Target phosphoesterase: MKLVGLISDTHIPSKAKAIPNEVFEVFNGVNLILHAGDLTQLSVVDELEQLAPVVAVSGNMDPDEVRKRLPKMNYVTVYNWKIGVIHDPGVFMGTRRMKTMAKQKNLDILVFGHTHRPSFKRAEEVLFINPGSPTNPLPPFITKPSVALLKITKENIEPEIIKI

Starting minibinder: MSEEQRLFRFALREIREVAENGSEEELEALKARFRPALSPRLSERRIDALDIMFETYEAQFRQ

Co-folded model of the target and the binder:
Amino acid sequence: MKLVGLISDTHIPSKAKAIPNEVFEVFNGVNLILHAGDLTQLSVVDELEQLAPVVAVSGNMDPDEVRKRLPKMNYVTVYNWKIGVIHDPGVFMGTRRMKTMAKQKNLDILVFGHTHRPSFKRAEEVLFINPGSPTNPLPPFITKPSVALLKITKENIEPEIIKI
Amino acid sequence: MSEEQRLFRFALREIREVAENGSEEELEALKARFRPALSPRLSERRIDALDIMFETYEAQFRQ
């Protein structure tokens, strides 16, 4: 069994001065962290790497210094499960675009962000998951700050949204 | 920083460097050297993390 932490839309420093302490508590013991973009400082990666290796992508609000260092899409493989990470898979173009992307890239899991709203669903044998934002949930006053966990075995993938 | 954490960070850096600047053959050679050397010195959680990174970069070379 392997544990993967999912985090997105941290917006540091514009929406919060630092990663909330609750993120480090929830991610204690994970094997890998995926950041789905809008960091917006590379120091976010350095801080999270105290816990586990970080695989990150750039988002639409990231400055050029981040975009030069981080790709728009990234991939990891865990027990032959293929996981893609992208900030905006075209969320406002409907779910068909996400499904097409996952099929073309032969993904089992697509991790994304952008909306600051946590969600997951399974469609066509693909898990689509957005961990939300730990610092700037949207809409405000309704959506709670969040991250996510993936519990991965050779047989199963179990997502969990964690409100913090 | 603990000796275990220092060793883990060194290993991760080496894996990333070979994945970015080396070859699949160099990555496999690194894995073969690291497995017996690191298994008795790192926690299972950290070994699992390195295994994910090796598996990920191996898959990238095959694309």

All structures and binding outcomes here are computed predictions, not measurements.

Trial 1 changes R to Q at position 45, in the binder's third helix. Predicted binding is essentially unchanged. The arginine's hydrogen bond to the backbone of target L51 gives way to one from glutamine to the backbone of target V30, apparently an even trade. The starting design remains the parent, the best design so far, on which each trial builds.

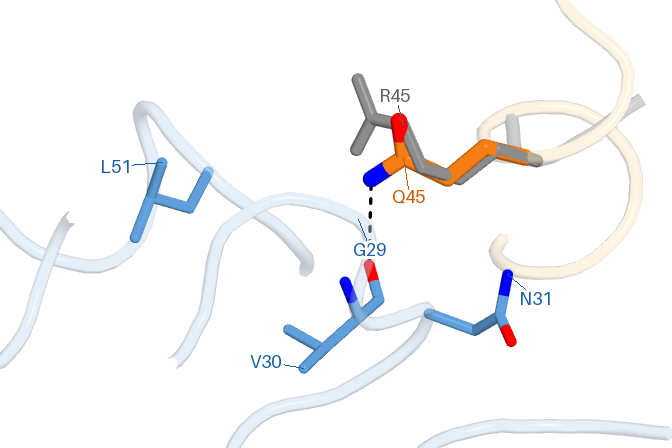
R to Q at position 45 near target G29, V30, N31 and L51, with the old side chain gray, the new one orange and target residues blue. Dashes in these pictures mark polar contacts in a single prediction; the text goes by what most predictions agree on, which may be fewer bonds.

Trial 2 changes A to L at position 59, further along helix 3, and ranks worse. Leucine rests against target T77, which alanine only grazes, but binder E55 loses its packing with target V78 and its hydrogen bond to Y79. The added bulk may displace this end of the helix.

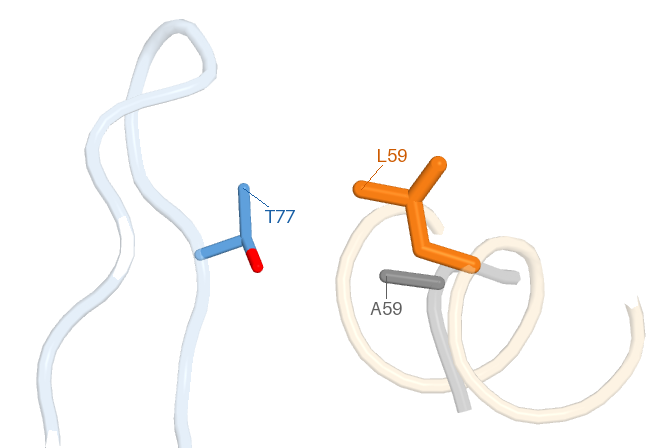
A to L at position 59, beside target T77.

Trial 3 changes D to L at position 51, E to W at 55 and Q to I at 60. Predicted affinity falls sharply, and the binder cannot be placed reliably. In the parent, D51 and Q60 hardly reach the target, whereas E55 hydrogen-bonds to the backbone of target Y79 and N80. Losing that glutamate is a plausible cause, though it is not isolated.

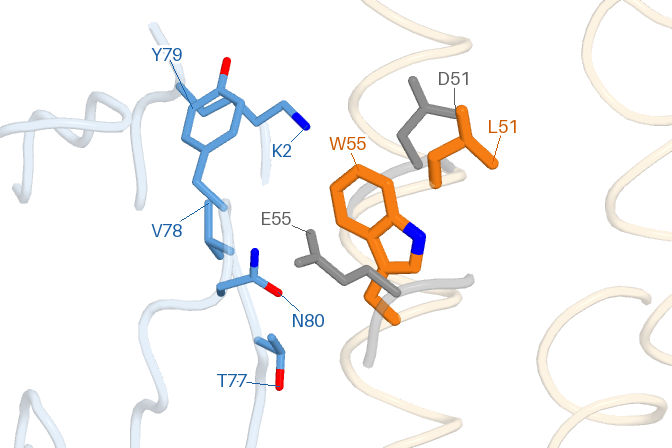
E to W at position 55 and D to L at 51, overlaid on the parent's pose near target K2 and T77 to N80.

Trial 4 combines A to V at position 49, I to F at 52 and E to D at 55. It ranks far worse, with no dependable binding pose. The parent's A49 sits against target N31 and P53, and its I52 among target K2, L32 and V78. Larger side chains may not fit there, and aspartate may be too short to replace E55.

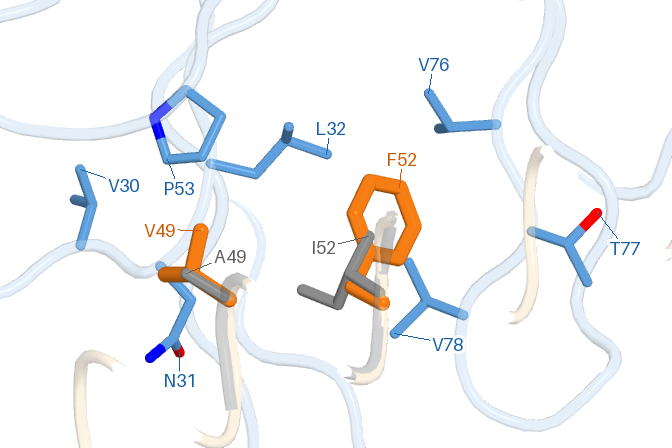
I to F at position 52 and A to V at 49, overlaid on the parent's pose near target N31, L32, P53 and V78.

Trial 5 changes F to W at position 8, in helix 1, and M to F at 53, in helix 3. Predicted binding is greatly reduced. Both new rings keep the contact with target P53 and reach further, tryptophan to target E49 and A52, phenylalanine to V55. However, binder R45, D48 and I52 lose contacts with target N31, K2 and V78, respectively, suggesting that the bulk shifts helix 3.

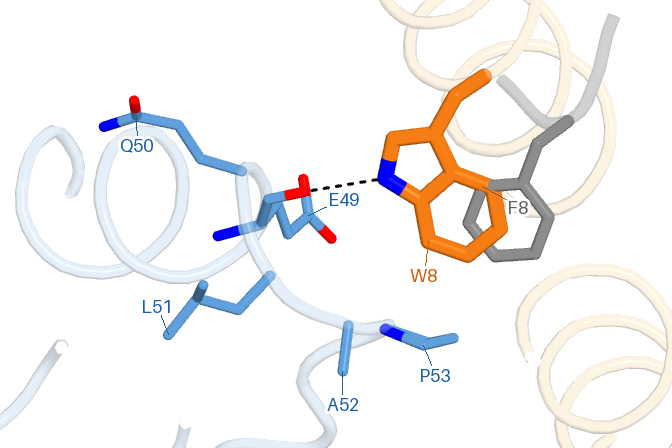
F to W at position 8, with target E49 to P53.

Trial 6 changes I to T at position 52, E to I at 55 and Q to K at 60. Predicted affinity falls steeply, leaving the pose uncertain. Threonine offers less nonpolar surface to target L32 and V78, and an isoleucine side chain cannot make glutamate's hydrogen bonds. Either loss could contribute.

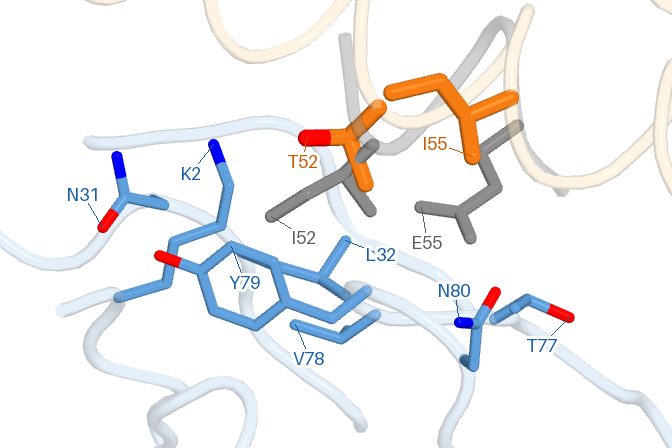
I to T at position 52 and E to I at 55, near target K2, L32 and T77 to N80.

Trial 7 brings together L to Q at position 12, R to L at 45 and D to L at 51. It ranks far worse and yields no trustworthy pose. The changes put a polar group where binder L12 covers target P53 and remove side-chain hydrogen bonding at position 45, but their effects cannot be separated.

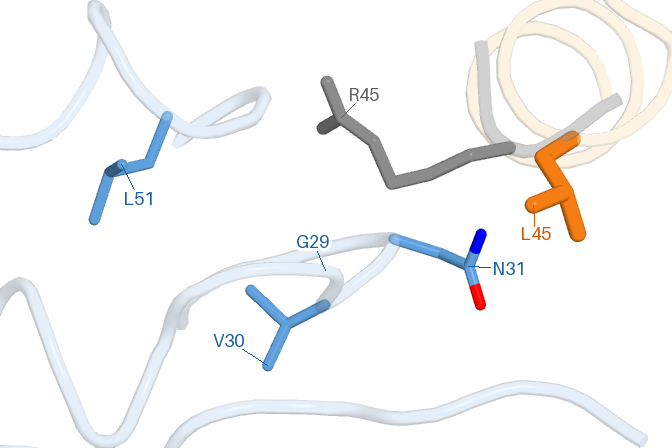
R to L at position 45, overlaid on the parent's pose near target G29, V30, N31 and L51.

Trial 8 changes Q to M at position 5 and L to F at 12, both in helix 1. Predicted binding is reduced. Methionine makes fuller contact with target Q50, and phenylalanine spreads from target P53 onto E49 and A52. Meanwhile, binder R16 loses its hydrogen bond to target V54, and binder I52 leaves target L32. The new packing seems to come at the expense of more useful contacts.

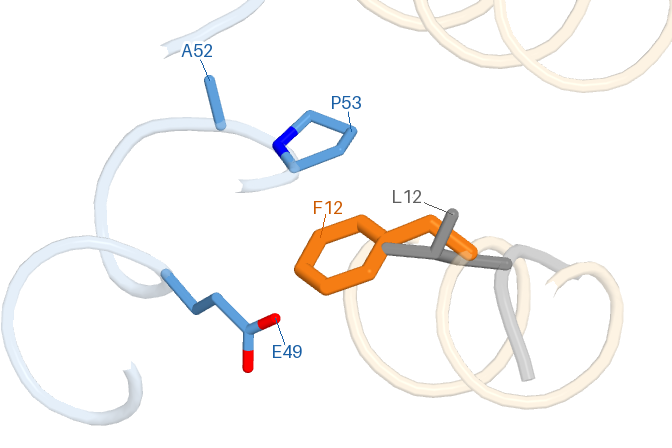
L to F at position 12, with target E49, A52 and P53.

Trial 9 changes E to Q at position 14, in helix 1. Predicted affinity rises, and this becomes the parent. Neither residue touches the target consistently, so direct contacts do not explain the gain, although binder Q5 now hydrogen-bonds to the backbone of target Q50. Removing a negative charge may help a helix that lies near acidic target E49.

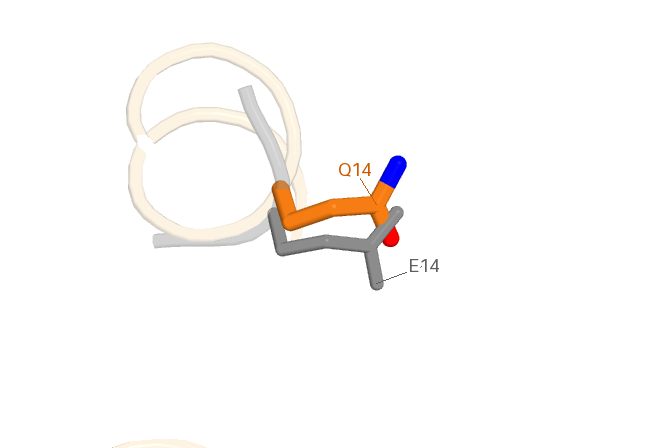
E to Q at position 14, with no target residue close enough to show.

Trial 10 changes Q to E at position 5, P to E at 40 and R to E at 45. It ranks far worse, and its placement is unresolved. The parent's Q5 and R45 hydrogen-bond to the target backbone, while its P40 lies in a loop without steady contact. Glutamate side chains cannot donate such bonds, and the added negative charge or lost proline may also matter.

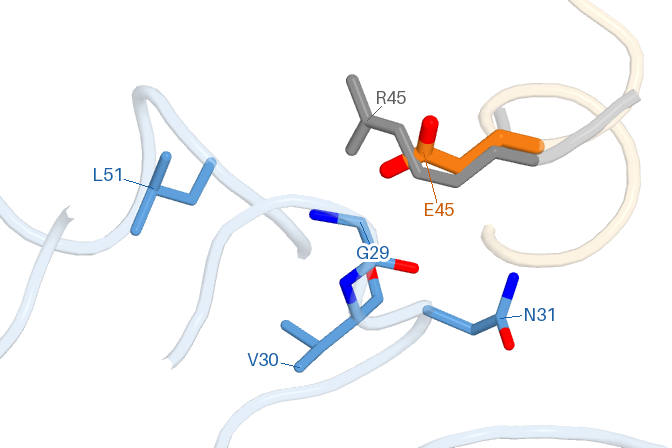
R to E at position 45, near target G29, V30, N31 and L51.

Trial 11 changes R to Y at position 45, and predicted affinity falls. Tyrosine keeps the contacts with target G29 and N31 but loses those with V30 and L51. Glutamine also gives up the L51 bond in trial 1, without penalty, so the difference may be that the rigid ring finds no replacement hydrogen bond.

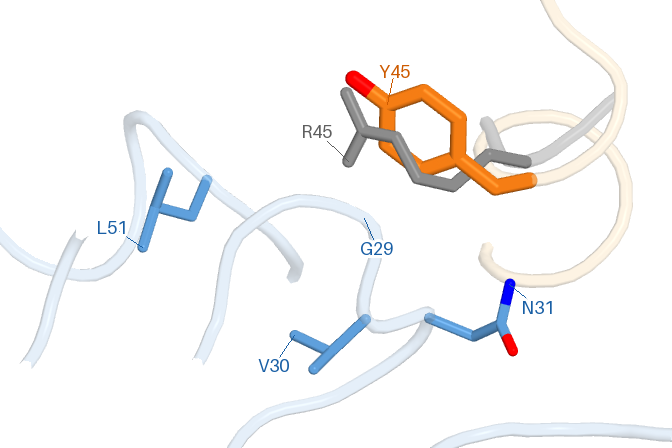
R to Y at position 45, near target G29, V30, N31 and L51.

Trial 12 pairs R to Q at position 45 with A to S at 49. Predicted binding is improved, and both changes carry forward. Glutamine again bonds to the backbone of target V30. Serine retains alanine's packing against target N31 and P53 while adding a hydrogen bond to the N31 backbone. Since glutamine alone is neutral on the starting design, serine is the likelier source of the gain.

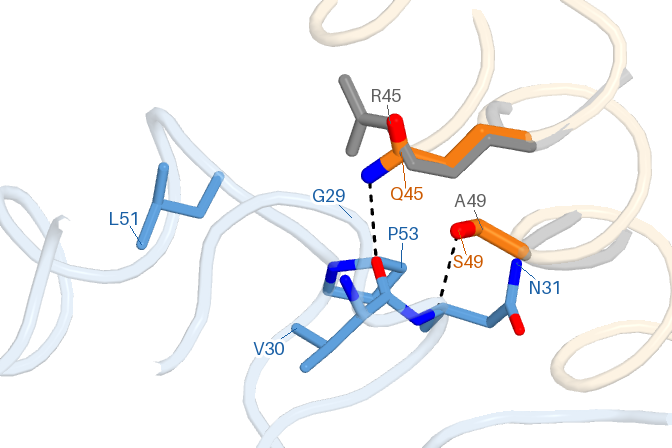
R to Q at position 45 and A to S at 49, near target G29, V30, N31 and P53.

Trial 13 changes A to G at position 19, D to G at 48 and D to E at 51. It ranks better and becomes the parent. The salt bridge with target K2 passes from binder position 48 to 51, where the longer glutamate may meet the lysine more comfortably. Position 19 has no lasting target contact before or after, and no single change can be credited.

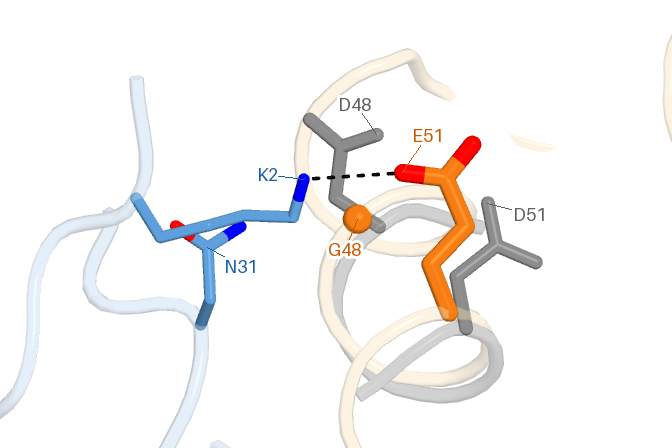
D to G at position 48 and D to E at 51, with target K2 and N31.

Trial 14 changes R to K at position 9 and Q to S at 63, the binder's last residue. Predicted binding is about the same, so the parent stays. Neither residue at position 9 holds a target contact, and serine gives up only a glancing touch on target K82.

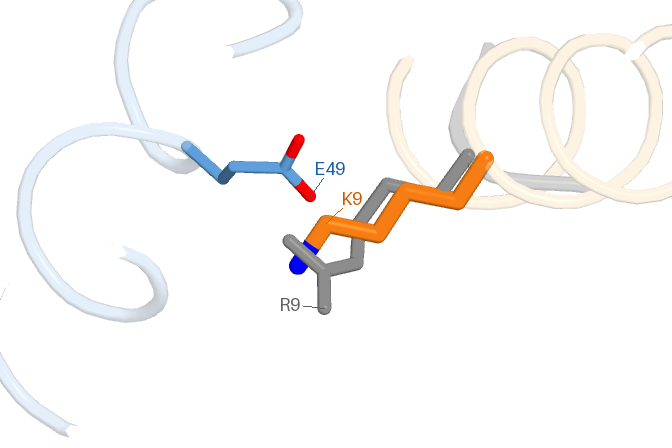
R to K at position 9, with target E49.

Trial 15 changes Q to Y at position 5, L to A at 12 and R to M at 16. Predicted affinity falls. Tyrosine gains a hydrogen bond to the backbone of target E49, but alanine no longer reaches target P53. Methionine loses both arginine's salt bridge with target E49 and its bond to the V54 backbone. These losses probably outweigh the gain.

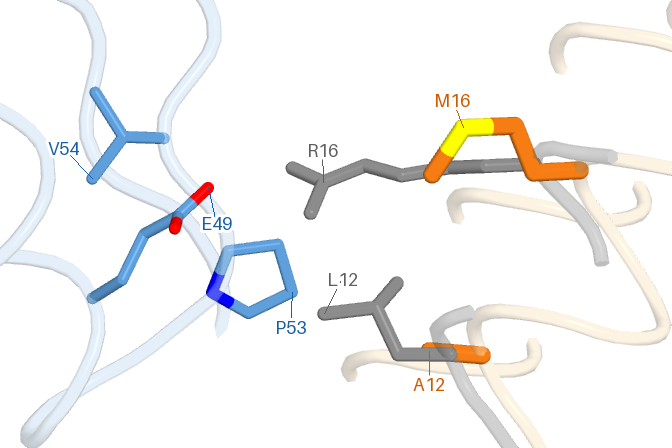
R to M at position 16 and L to A at 12, near target E49, P53 and V54.

Trial 16 combines I to V at position 52, E to P at 55 and T to E at 56. It ranks far worse, with no reliable pose to inspect. In the parent, these residues line target V76 to N80, with binder T56 bonded to the backbone of target T77. Proline may distort the helix, valine offers less packing, and glutamate brings charge toward target V76.

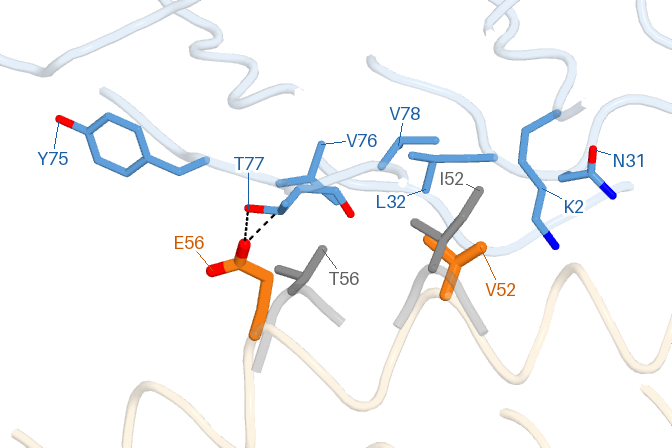
I to V at position 52 and T to E at 56, near target K2, L32 and Y75 to V78.

Trial 17 changes Q to S at position 5, L to I at 12 and E to K at 55. Predicted binding is reduced. Serine loses a faint contact with target Q50, and isoleucine still touches target P53, though binder F8 slips off it. Lysine hydrogen-bonds to target Y79 and N80 but lacks glutamate's packing against V78. Looser packing on both helices may be responsible.

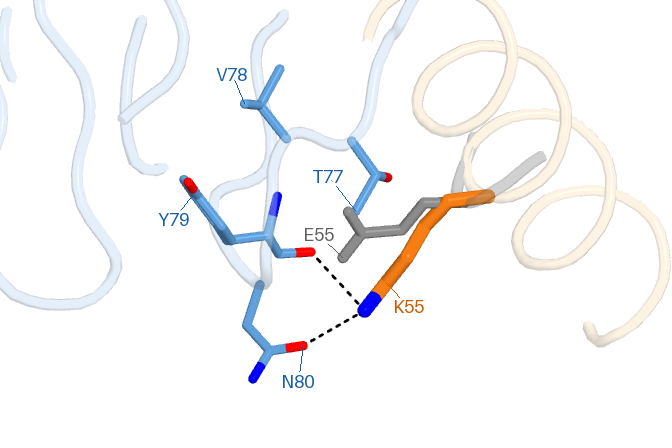
E to K at position 55, with target T77 to N80.

Trial 18 changes Q to E at position 5, S to T at 23 and G to D at 48. It ranks about level with the parent and is not kept. Position 5 still only brushes target Q50, and loop position 23 stays out of steady contact. The restored aspartate lies against target K2, and the even result suggests that glycine at 48 is not essential.

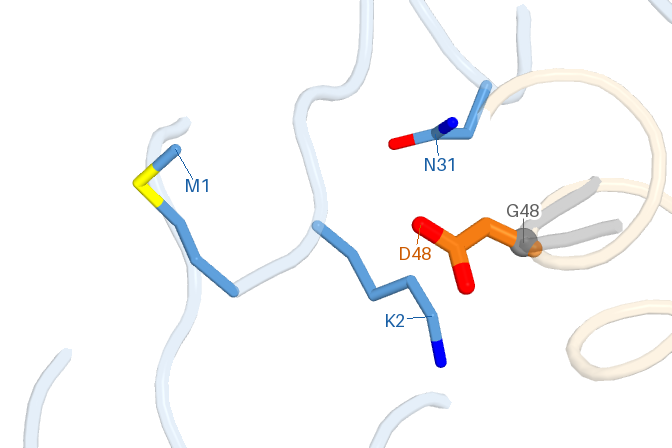
G to D at position 48, near target M1, K2 and N31.

Trial 19 changes F to L at position 8 and R to E at 46, and ranks worse. Leucine loses the ring's packing against target P53, and glutamate loses arginine's light contact with target Q50 and L51. Binder M53 also leaves target P53, and binder R16 loses its bond to target V54, suggesting that the whole patch loosens.

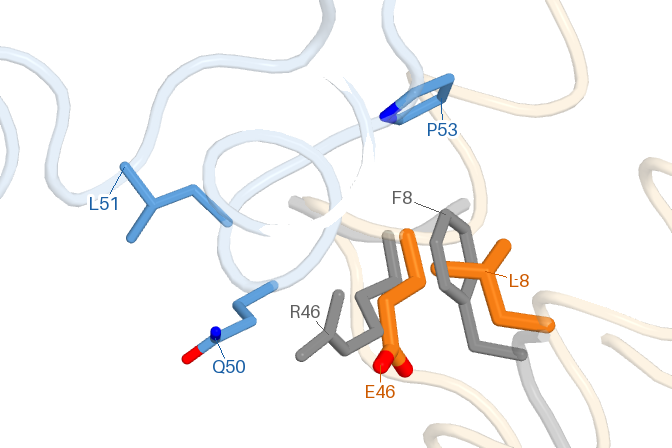
R to E at position 46 and F to L at 8, near target Q50, L51 and P53.

The best design overall comes from trial 13 and ranks far better than the start, with a confidently predicted interface. It carries Q14, G19, Q45, G48, S49 and E51.

Final sequence: MSEEQRLFRFALRQIREVGENGSEEELEALKARFRPALSPRLSEQRIGSLEIMFETYEAQFRQ

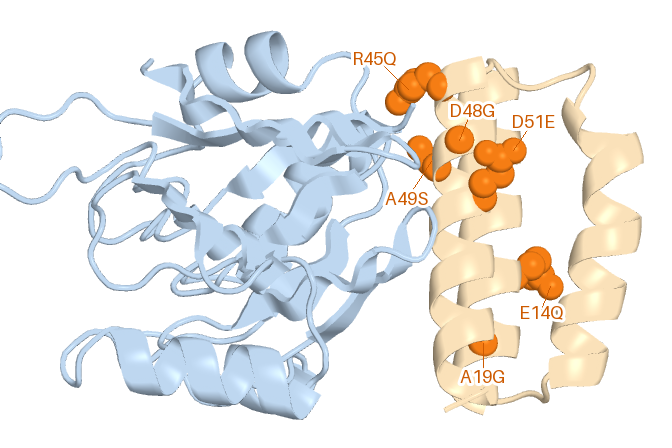
The final complex, with the target pale blue, the binder pale orange and side chains that differ from the start as orange spheres.

Against this target, the predictions favor nonpolar cover of target P53 by binder F8, L12 and M53, and a medium-sized hydrophobic residue, I52, against target L32 and V78. Around these, they favor polar side chains that reach the target's backbone: Q45 and a small S49 at the loop holding target V30 and N31, and E55 and T56 along target T77 to N80. Complementary charges complete the interface, with binder R16 facing target E49 and binder E51 facing target K2.

The predictions disfavor leucine at binder position 59 and tyrosine at 45. On the less direct evidence of combined changes, they also disfavor larger rings or shorter side chains around target P53, and replacing binder R16, I52 or E55. New contacts tend to help predicted binding only when the existing packing survives.